The target is LSm6, a U6 snRNA-associated Sm-like protein from Basidiomycota, modelled with this sequence: MSSPEPQGEPQPVSGSPSEFLRNIVGKRVKVRIGSGVDYTGLLTCLDGYMNVALEQAEEWAGEVKTAAYGDCFLRGNNVLYISALEDL

Its site spans a helix, several strands and the adjoining loops. The binder is an antibody Fv that starts as: VH: EVQLVESGGGLVQPGGSLRLSCAASGFDFDYALMHWVRQAPGKGLEWVARILTKIGNTRYADSVKGRFTISADTSKNTAYLQMNSLRAEDTAVYYCARQIVFQEDPDDQYWYWGQGTLVTVSS VL: DIQMTQSPSSLSASVGDRVTITCRASQDLNEISSELMAWYQQKPGKAPKLLIYWLSTLESGVPSRFSGSGSGTDFTLTISSLQPEDFATYYCQQSFSGVYTFGQGTKVEIK

Structure prediction before any mutation:
């Protein structure tokens, strides 16, 4: 005989990656994708699947700018990481 | 839930000025793209301007640059469109819209539209 | 600036028909810019309603009979089985350098 346990409430994770990602919306960012290509631009949208929208985006292979885009959308499954550019 | 209420429309003479307001609720106004989109009577949609509320970054359609200013007051959860040097071709219903910038719940709407406010520019 | 040209300007169809609306960009969009296409529905006297964003993602609450596709210059909204409530005008939308452009609209009438 056992009684059901009271459901323990999980604590929110302090300093979560979601809080970091929310804080970089509106900043210029670098997004690295799986092929090793980088995209830079103004981060205008981000979701929980790491789908990313950038304004005035540029594509880079290493230090070489390889394309300029007006705006772009990067699917989250291709995104390795997002970092803020320069000083804040 | 999300609400957007436009106000400030009305009749104005060419060369005049008008300020539209969009009072927002039901979302974090500091994390939004706020847009104005207009529709002249019997015509299609024309995007006018947008502001990224977190940093105040703005963009404008060429047809309104230098005459219209979009702004936001985060303490009042309100976006504004200041319209100067109005012309007859500015006559339209002006819609306010919110585009989400951080979507954790995929069921949150990506775009939400207000009901619009009519601006008539006529002698 | 990128201009979006919709075709047809209007069409008439029966309930149950498959309907296709096309939007053509004035310049060739690369693969990742093509992903920013959106489609809106507007009924007379009402505000527009988002149907599809990021090329093919359905907005919450939008029926699955709506779908979007395309790349480059040619983009398509498809209604797989037209319903009486789908009588409306449809607009495509694209953004470029933070500037948004709507197509001129396609009016769908139910026979």
């Amino acid at each position: 005989m056992s009684s059901p346990e009271p459901q323990g409430e999980p604590q929110p994770v302090s300093g979560s990656p979601s809080e970091f990602l929310r804080n970089i919306v509106g900043k210029r960012v670098k997004v690295r994708i799986g092929s090793g290509v980088d995209y830079t631009g103004l981060l205008t949208c981000l979701d929980g699947y790491m789908n990313v929208a950038l304004e005035q985006a540029e594509e880079w292979a290493g230090e070489v700018k390889t394309a300029a885009y007006g705006d772009c959308f990067l699917r989250g499954n291709n995104v390795l990481y997002i970092s803020a550019l320069e000083d804040l | 839930e999300v609400q957007l209420v436009e106000s400030g429309g009305g009749l104005v003479q060419p060369g005049g000025s008008l300020r539209l307001s969009c009072a927002a609720s039901g979302f974090d106004f500091d994390y939004a793209l706020m847009h104005w989109v207009r529709q002249a009577p019997g015509k299609g949609l024309e995007w006018v301007a947008r502001i990224l509320t977190k940093i105040g970054n703005t963009r404008y359609a060429d047809s309104v640059k230098g005459r219209f200013t979009i702004s936001a007051d985060t303490s009042k959860n309100t976006a504004y469109l200041q319209m100067n040097s109005l012309r007859a071709e500015d006559t339209a219903v002006y819609y306010c819209a919110r585009q989400i910038v951080f979507q954790e719940d995929p069921d949150d709407q990506y775009w939400y539209w207000g009901q619009g406010t009519l601006v008539t520019v006529s002698s | 600036d990128i201009q979006m040209t919709q075709s047809p300007s209007s069409l008439s169809a029966s309930v149950g028909d498959r309907v296709t609306i096309t939007c053509r960009a004035s310049q060739d969009l690369n693969e990742i810019s093509s992903e920013l296409m959106a489609w809106y529905q507007q009924k007379p006297g009402k505000a527009p309603k988002l149907l599809i964003y990021w090329l093919s993602t359905l907005e919450s609450g939008v029926p699955s009979r709506f779908s979007g596709s395309g790349s480059g210059t040619d983009f398509t909204l498809t209604i797989s089985s037209l319903q009486p409530e789908d009588f409306a005008t449809y607009y495509c939308q694209q953004s470029f350098s933070g500037v948004y452009t709507f197509g001129q609209g396609t009016k769908v009438e139910i026979k």

Binding effects and structures here are all computed, with nothing measured. Numbering runs sequentially along each chain, and residues without a chain label are the target's. Initially, the heavy chain covers L21, R22, V25, T44 and L46 and forms salt bridges with E55, while the light chain lies mainly along Y69 to R75. Each step modifies the running best, and only improvements are carried forward.

Does predicted binding survive V to L at heavy-chain position 101, N to S at light-chain position 30 and I to L at light-chain position 32 intact?

Yes, and it improves, making this the running best. Heavy-chain L101 keeps valine's contacts with V25, T44 and the L46 backbone. Light-chain S30 still meets Y69, while light-chain L32 gives up C72. Nearby, heavy-chain L33 gains T44 and heavy-chain L52 gains G26 and L42, as heavy-chain K54 and I55 lose contacts. This repacking may explain the gain, but no single replacement can be credited.

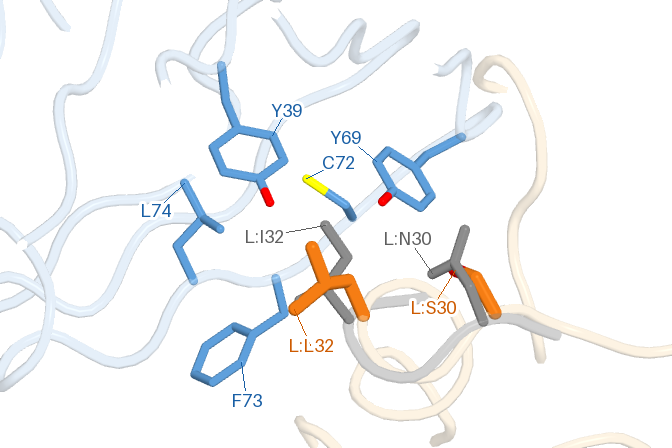
Light-chain I to L at position 32 and N to S at position 30 are shown near Y39, Y69 and F73, with old side chains gray, new ones orange and target residues blue. Dashes in these pictures mark polar contacts in a single prediction; some don't hold up in repeat predictions, and the text doesn't count them.

Do R to G at heavy-chain position 50, F to Y at heavy-chain position 102 and S to M at light-chain position 30 make the binder bind better in the model?

No, it is predicted to bind worse. Glycine removes the salt bridge from heavy-chain R50 to E55, and the more polar heavy-chain Y102 keeps L21, R22 and L46 but loses V25. Either loss could matter. Light-chain M30 still meets Y69.

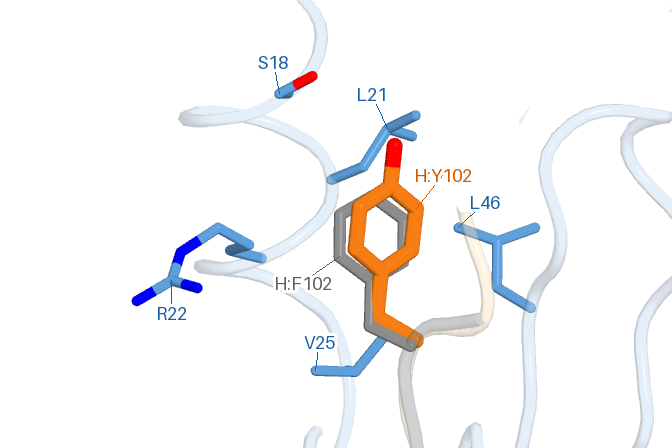
Heavy-chain F to Y at position 102 is shown with L21, R22, V25 and L46.

With G to E at light-chain position 98, would you expect a stronger or weaker binder?

Far weaker, by prediction. The glycine's backbone hydrogen-bonds to D71, whereas the variant cannot be reliably placed on the target. Glutamate plausibly adds unwelcome bulk and negative charge near the acidic D71 and E55, or disturbs a loop shape that needs glycine.

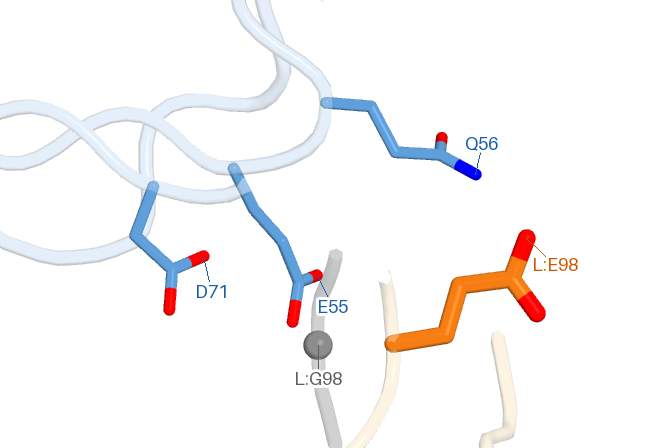
Light-chain G to E at position 98 is shown with E55, Q56 and D71.

Does L to I at light-chain position 32 undermine what the running best already does well?

No, predicted binding keeps pace, and leucine stays. Both isomers rest against Y39, Y69 and L74 and bond to the F73 backbone, with isoleucine also reaching C72. The first step's gain therefore probably comes from its other replacements.

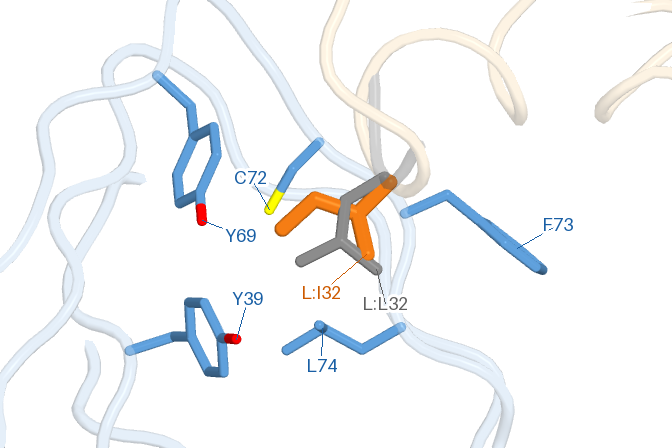
Light-chain L to I at position 32 is shown with Y39, Y69, C72 and L74.

Are D to N at heavy-chain position 28, L to G at light-chain position 32 and S to R at light-chain position 97 expected to increase affinity?

No, a decrease is expected. Neutral heavy-chain N28 loses aspartate's salt bridge to R22. Light-chain G32 keeps the backbone bond to F73 but has no side chain to cover Y39, Y69 and L74. Light-chain R97 retains its bond to D71 and adds contact with G70, apparently too little to compensate.

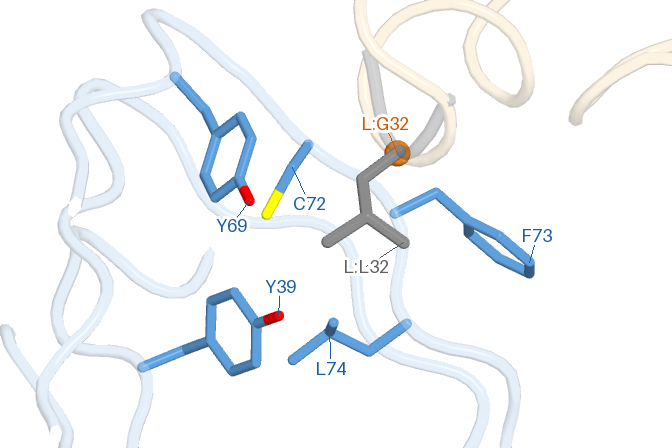
Light-chain L to G at position 32 is shown with Y39, Y69, F73 and L74.

With R to K at heavy-chain position 59, S to G at light-chain position 95 and F to Y at light-chain position 96, would the modelled binder lose grip?

Yes, its predicted grip loosens. Although still positive, heavy-chain K59 reproduces neither arginine's salt bridge to E55 nor its hydrogen bond to Q56. Both light-chain positions lose their hydrogen bonds to D71, and heavy-chain D28 parts from R22. The cost may be spread across these polar contacts.

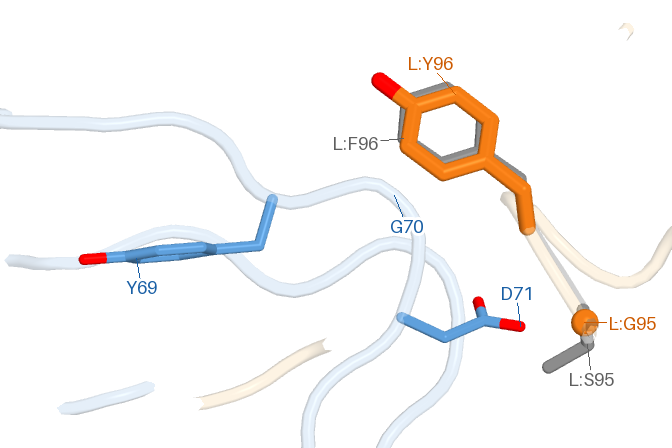
Light-chain F to Y at position 96 and S to G at position 95 are shown with Y69, G70 and D71.

Does predicted binding survive I to H at heavy-chain position 100 intact?

No, it weakens. Both residues only graze T44 and C45, but heavy-chain D28 loses its salt bridge to R22 and heavy-chain Q103 loses contact with D47. The effect looks indirect, perhaps because isoleucine supports the loop's shape.

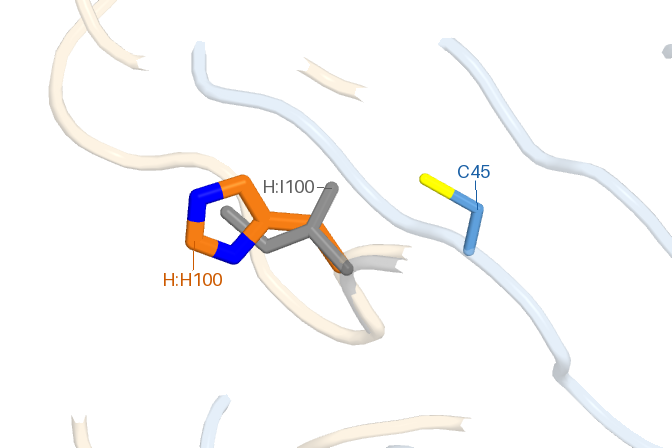
Heavy-chain I to H at position 100 is shown with C45.

Do F to Q at heavy-chain position 102, L to Y at light-chain position 36 and S to Y at light-chain position 56 improve modelled binding?

No, predicted binding is far worse, and no dependable complex emerges. In the running best, heavy-chain F102 nestles among L21, R22, V25 and L46, light-chain L36 lies against D71, C72 and F73, and light-chain S56 skims R75. Lost hydrophobic packing and crowding by the tyrosines are both possible causes.

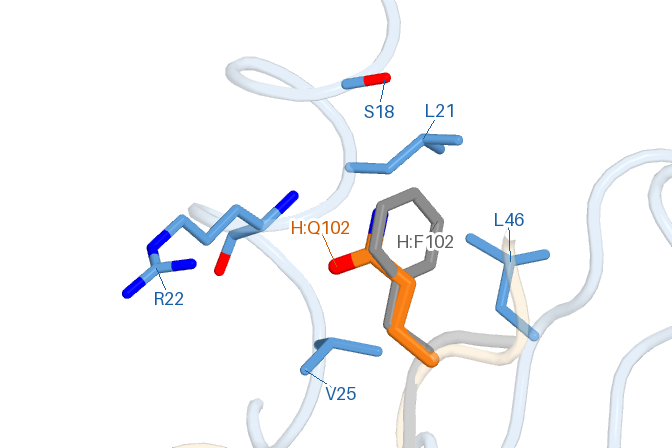
Heavy-chain F to Q at position 102 is shown with L21, R22, V25 and L46.

With R to Y at heavy-chain position 59, would you predict a stronger or weaker binder?

Weaker, as computed. Tyrosine preserves the hydrogen bond to Q56 but cannot form the salt bridge to E55, suggesting that this charge pair matters. Light-chain F96 also loses its backbone bond to D71.

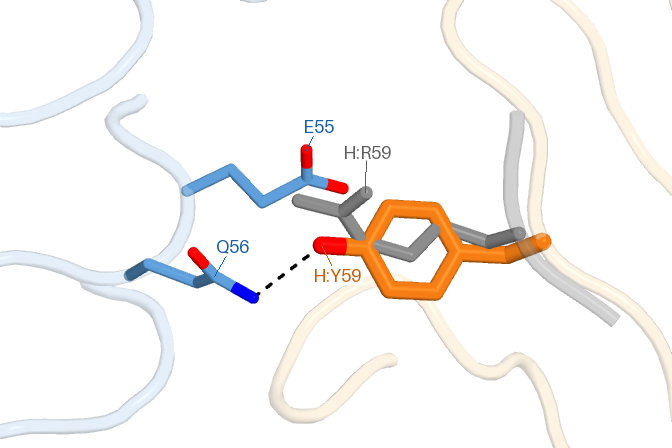
Heavy-chain R to Y at position 59 is shown with E55 and Q56.

Does I to T at heavy-chain position 55 undermine the running best?

No, it builds on its predicted binding and is carried forward. Both residues merely brush G26, so the contacts do not explain the gain. A smaller, polar side chain may suit this edge of the interface.

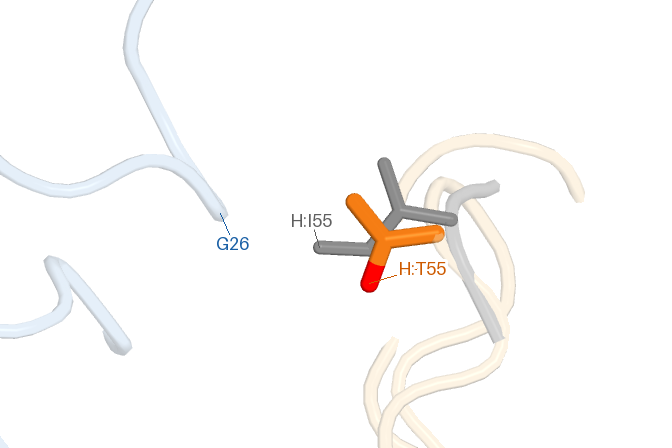
Heavy-chain I to T at position 55 is shown with G26.

Is F to L at heavy-chain position 102 expected to increase affinity?

No, little change is expected, and phenylalanine stays. Leucine loses L21 but still lies against R22, V25 and L46. A sizeable hydrophobic side chain seems sufficient here, even without a ring.

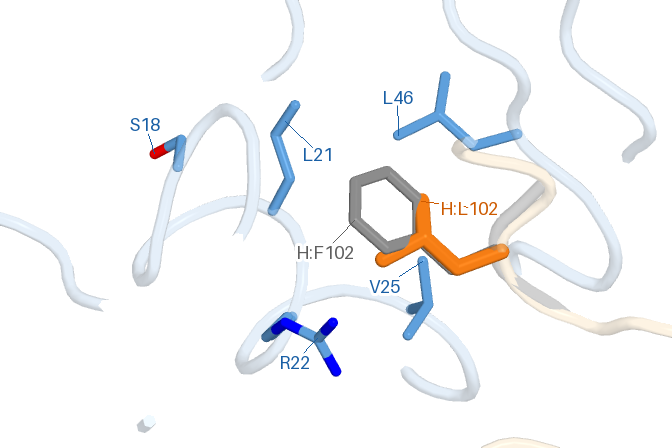
Heavy-chain F to L at position 102 is shown with L21, R22, V25 and L46.

With L to I at heavy-chain position 52, would the modelled binder lose grip?

No, its predicted grip tightens, and this becomes the running best. Isoleucine covers G26 and L42 as leucine does, while heavy-chain K54 gains contact with N23 and heavy-chain L101 with G26. Branching closer to the backbone may help these neighbours settle against the target.

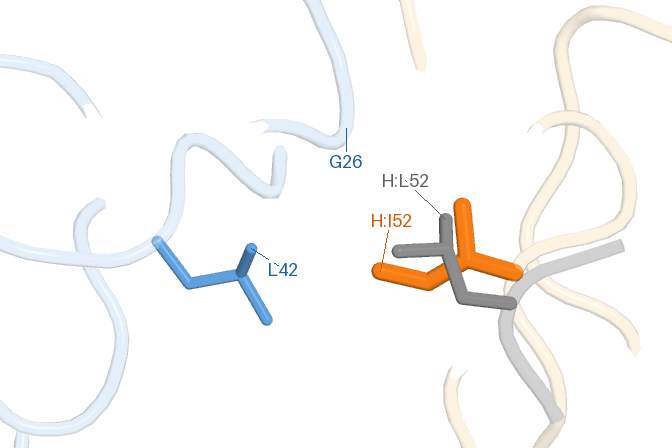
Heavy-chain L to I at position 52 is shown with G26 and L42.

Does predicted binding survive the heavy-chain replacements T to Y at position 55, I to F at position 100 and Y to R at position 110 intact?

No, it weakens greatly, and the binder's placement becomes uncertain. Beforehand, heavy-chain T55 and I100 hardly reach the target, while heavy-chain Y110 rests on C45. The new rings may not fit, or arginine's charge may be unsuitable beside C45, but these causes cannot be separated.

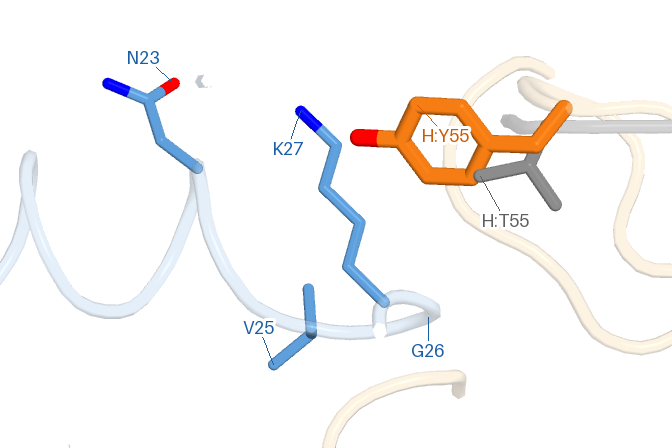
Heavy-chain T to Y at position 55 is overlaid on the earlier design's pose near N23, V25, G26 and K27.

Do L to D at heavy-chain position 101, E to P at heavy-chain position 104 and S to K at light-chain position 33 make for better computed binding?

No, predicted binding is far worse. Heavy-chain D101 keeps V25 and the L46 backbone bond but loses G26 and T44, and brings charge to a largely nonpolar patch. Heavy-chain P104 forfeits glutamate's salt bridge to R22. Light-chain K33 trades a hydrogen bond to the D71 backbone for contact with Y69. Any of these could contribute.

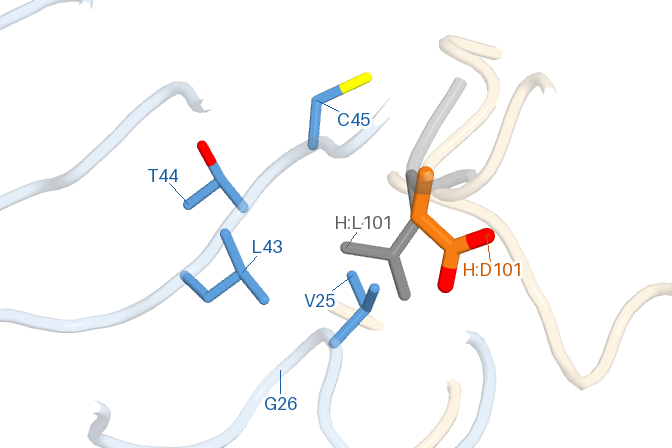
Heavy-chain L to D at position 101 is shown with V25, G26 and T44.

With L to K at heavy-chain position 101 alone, would you expect a stronger or weaker binder?

Far weaker, in the model. Like aspartate, lysine keeps V25 and the L46 backbone bond but loses G26 and T44. New contacts elsewhere, including with P17, do not make up for it. This patch seems to need a nonpolar partner.

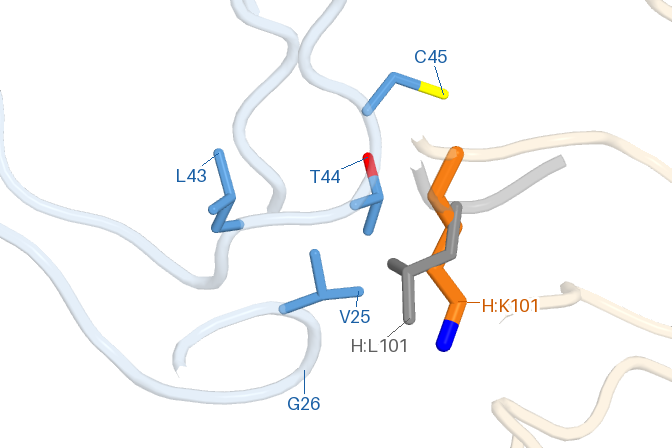
Heavy-chain L to K at position 101 is shown with V25, G26 and T44.

Do the heavy-chain replacements T to I at position 55, L to V at position 101 and F to V at position 102 undermine the running best?

Yes, they severely undermine its predicted binding. Heavy-chain I55 presses on G26 but reverses an earlier gain, and heavy-chain V101 loses G26 and T44. Heavy-chain V102 leaves L21, R22, V25 and L46 for P17. Valine may be too short where leucine suffices, though its share of the loss is not isolated.

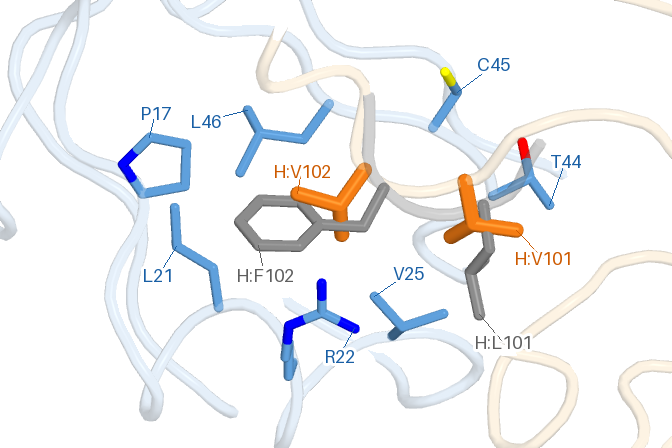
Heavy-chain L to V at position 101 and F to V at position 102 are shown with P17, L21, R22, V25, T44 and L46.

Is F to S at light-chain position 96 expected to increase affinity?

No, it is expected to stay about the same, so the replacement is not kept. Serine loses the packing against G70 and the backbone bond to D71, which suggests that these contacts are dispensable.

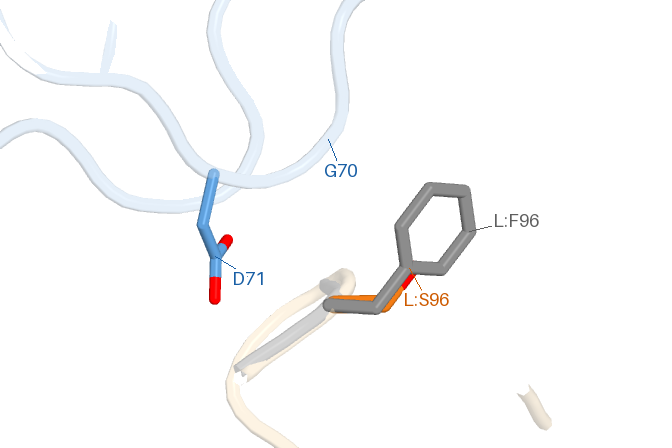
Light-chain F to S at position 96 is shown with G70 and D71.

With S to V at light-chain position 95, would the modelled binder lose grip?

No, its predicted grip is about the same, and serine stays. Valine lacks the hydroxyl that bonds to D71, and light-chain F96 also loses its bond there. New contacts may compensate, as light-chain S97 bonds to the G70 backbone and light-chain L32 reaches C72.

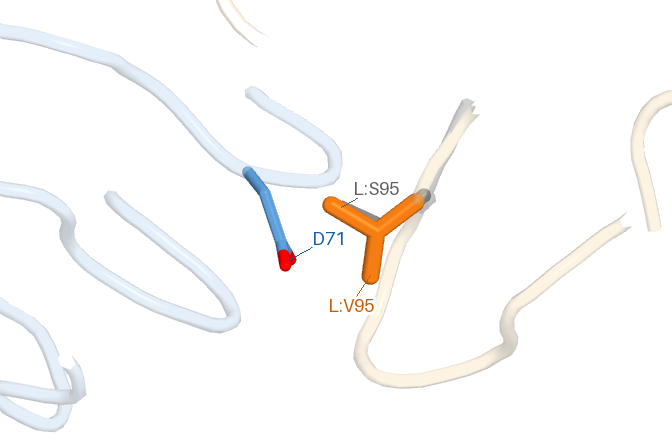
Light-chain S to V at position 95 is shown with D71.

The overall best carries heavy-chain I52, T55 and L101 with light-chain S30 and L32. It has a confidently modelled interface and is predicted to bind far better than the start. Its sequence is: VH: EVQLVESGGGLVQPGGSLRLSCAASGFDFDYALMHWVRQAPGKGLEWVARIITKTGNTRYADSVKGRFTISADTSKNTAYLQMNSLRAEDTAVYYCARQILFQEDPDDQYWYWGQGTLVTVSS VL: DIQMTQSPSSLSASVGDRVTITCRASQDLSELSSELMAWYQQKPGKAPKLLIYWLSTLESGVPSRFSGSGSGTDFTLTISSLQPEDFATYYCQQSFSGVYTFGQGTKVEIK

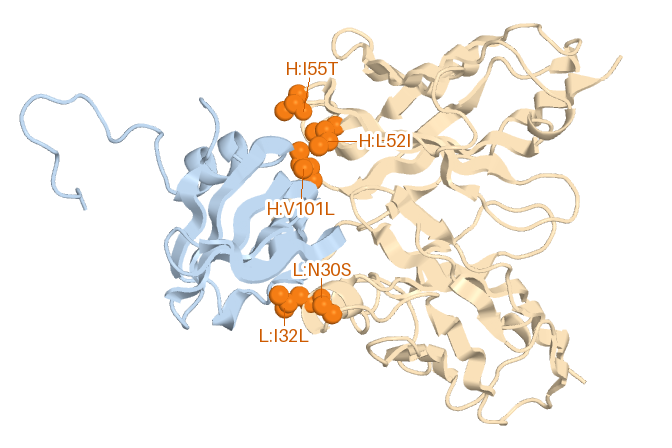
The whole final complex is shown with the target pale blue, the binder pale orange and side chains that differ from the start as orange spheres.

Against this target, the predictions favor a hydrophobic centre on the heavy chain: leucine at position 101 over V25, G26 and T44, phenylalanine or leucine at 102 beside the helix and L46, and isoleucine at 52 over G26 and L42. Around it, they favor heavy-chain T55 and I100, and arginine facing E55 at heavy-chain position 59 and possibly 50.

On the light chain, they favor leucine or isoleucine at position 32 against Y39, Y69 and L74, and glycine at 98 beside D71, while positions 95 and 96 each tolerate some change. They argue against charge at heavy-chain position 101, glutamate at light-chain position 98 and giving up salt bridges to E55. Short or polar side chains at heavy-chain position 102 also look unfavorable, though that evidence comes only from combined replacements.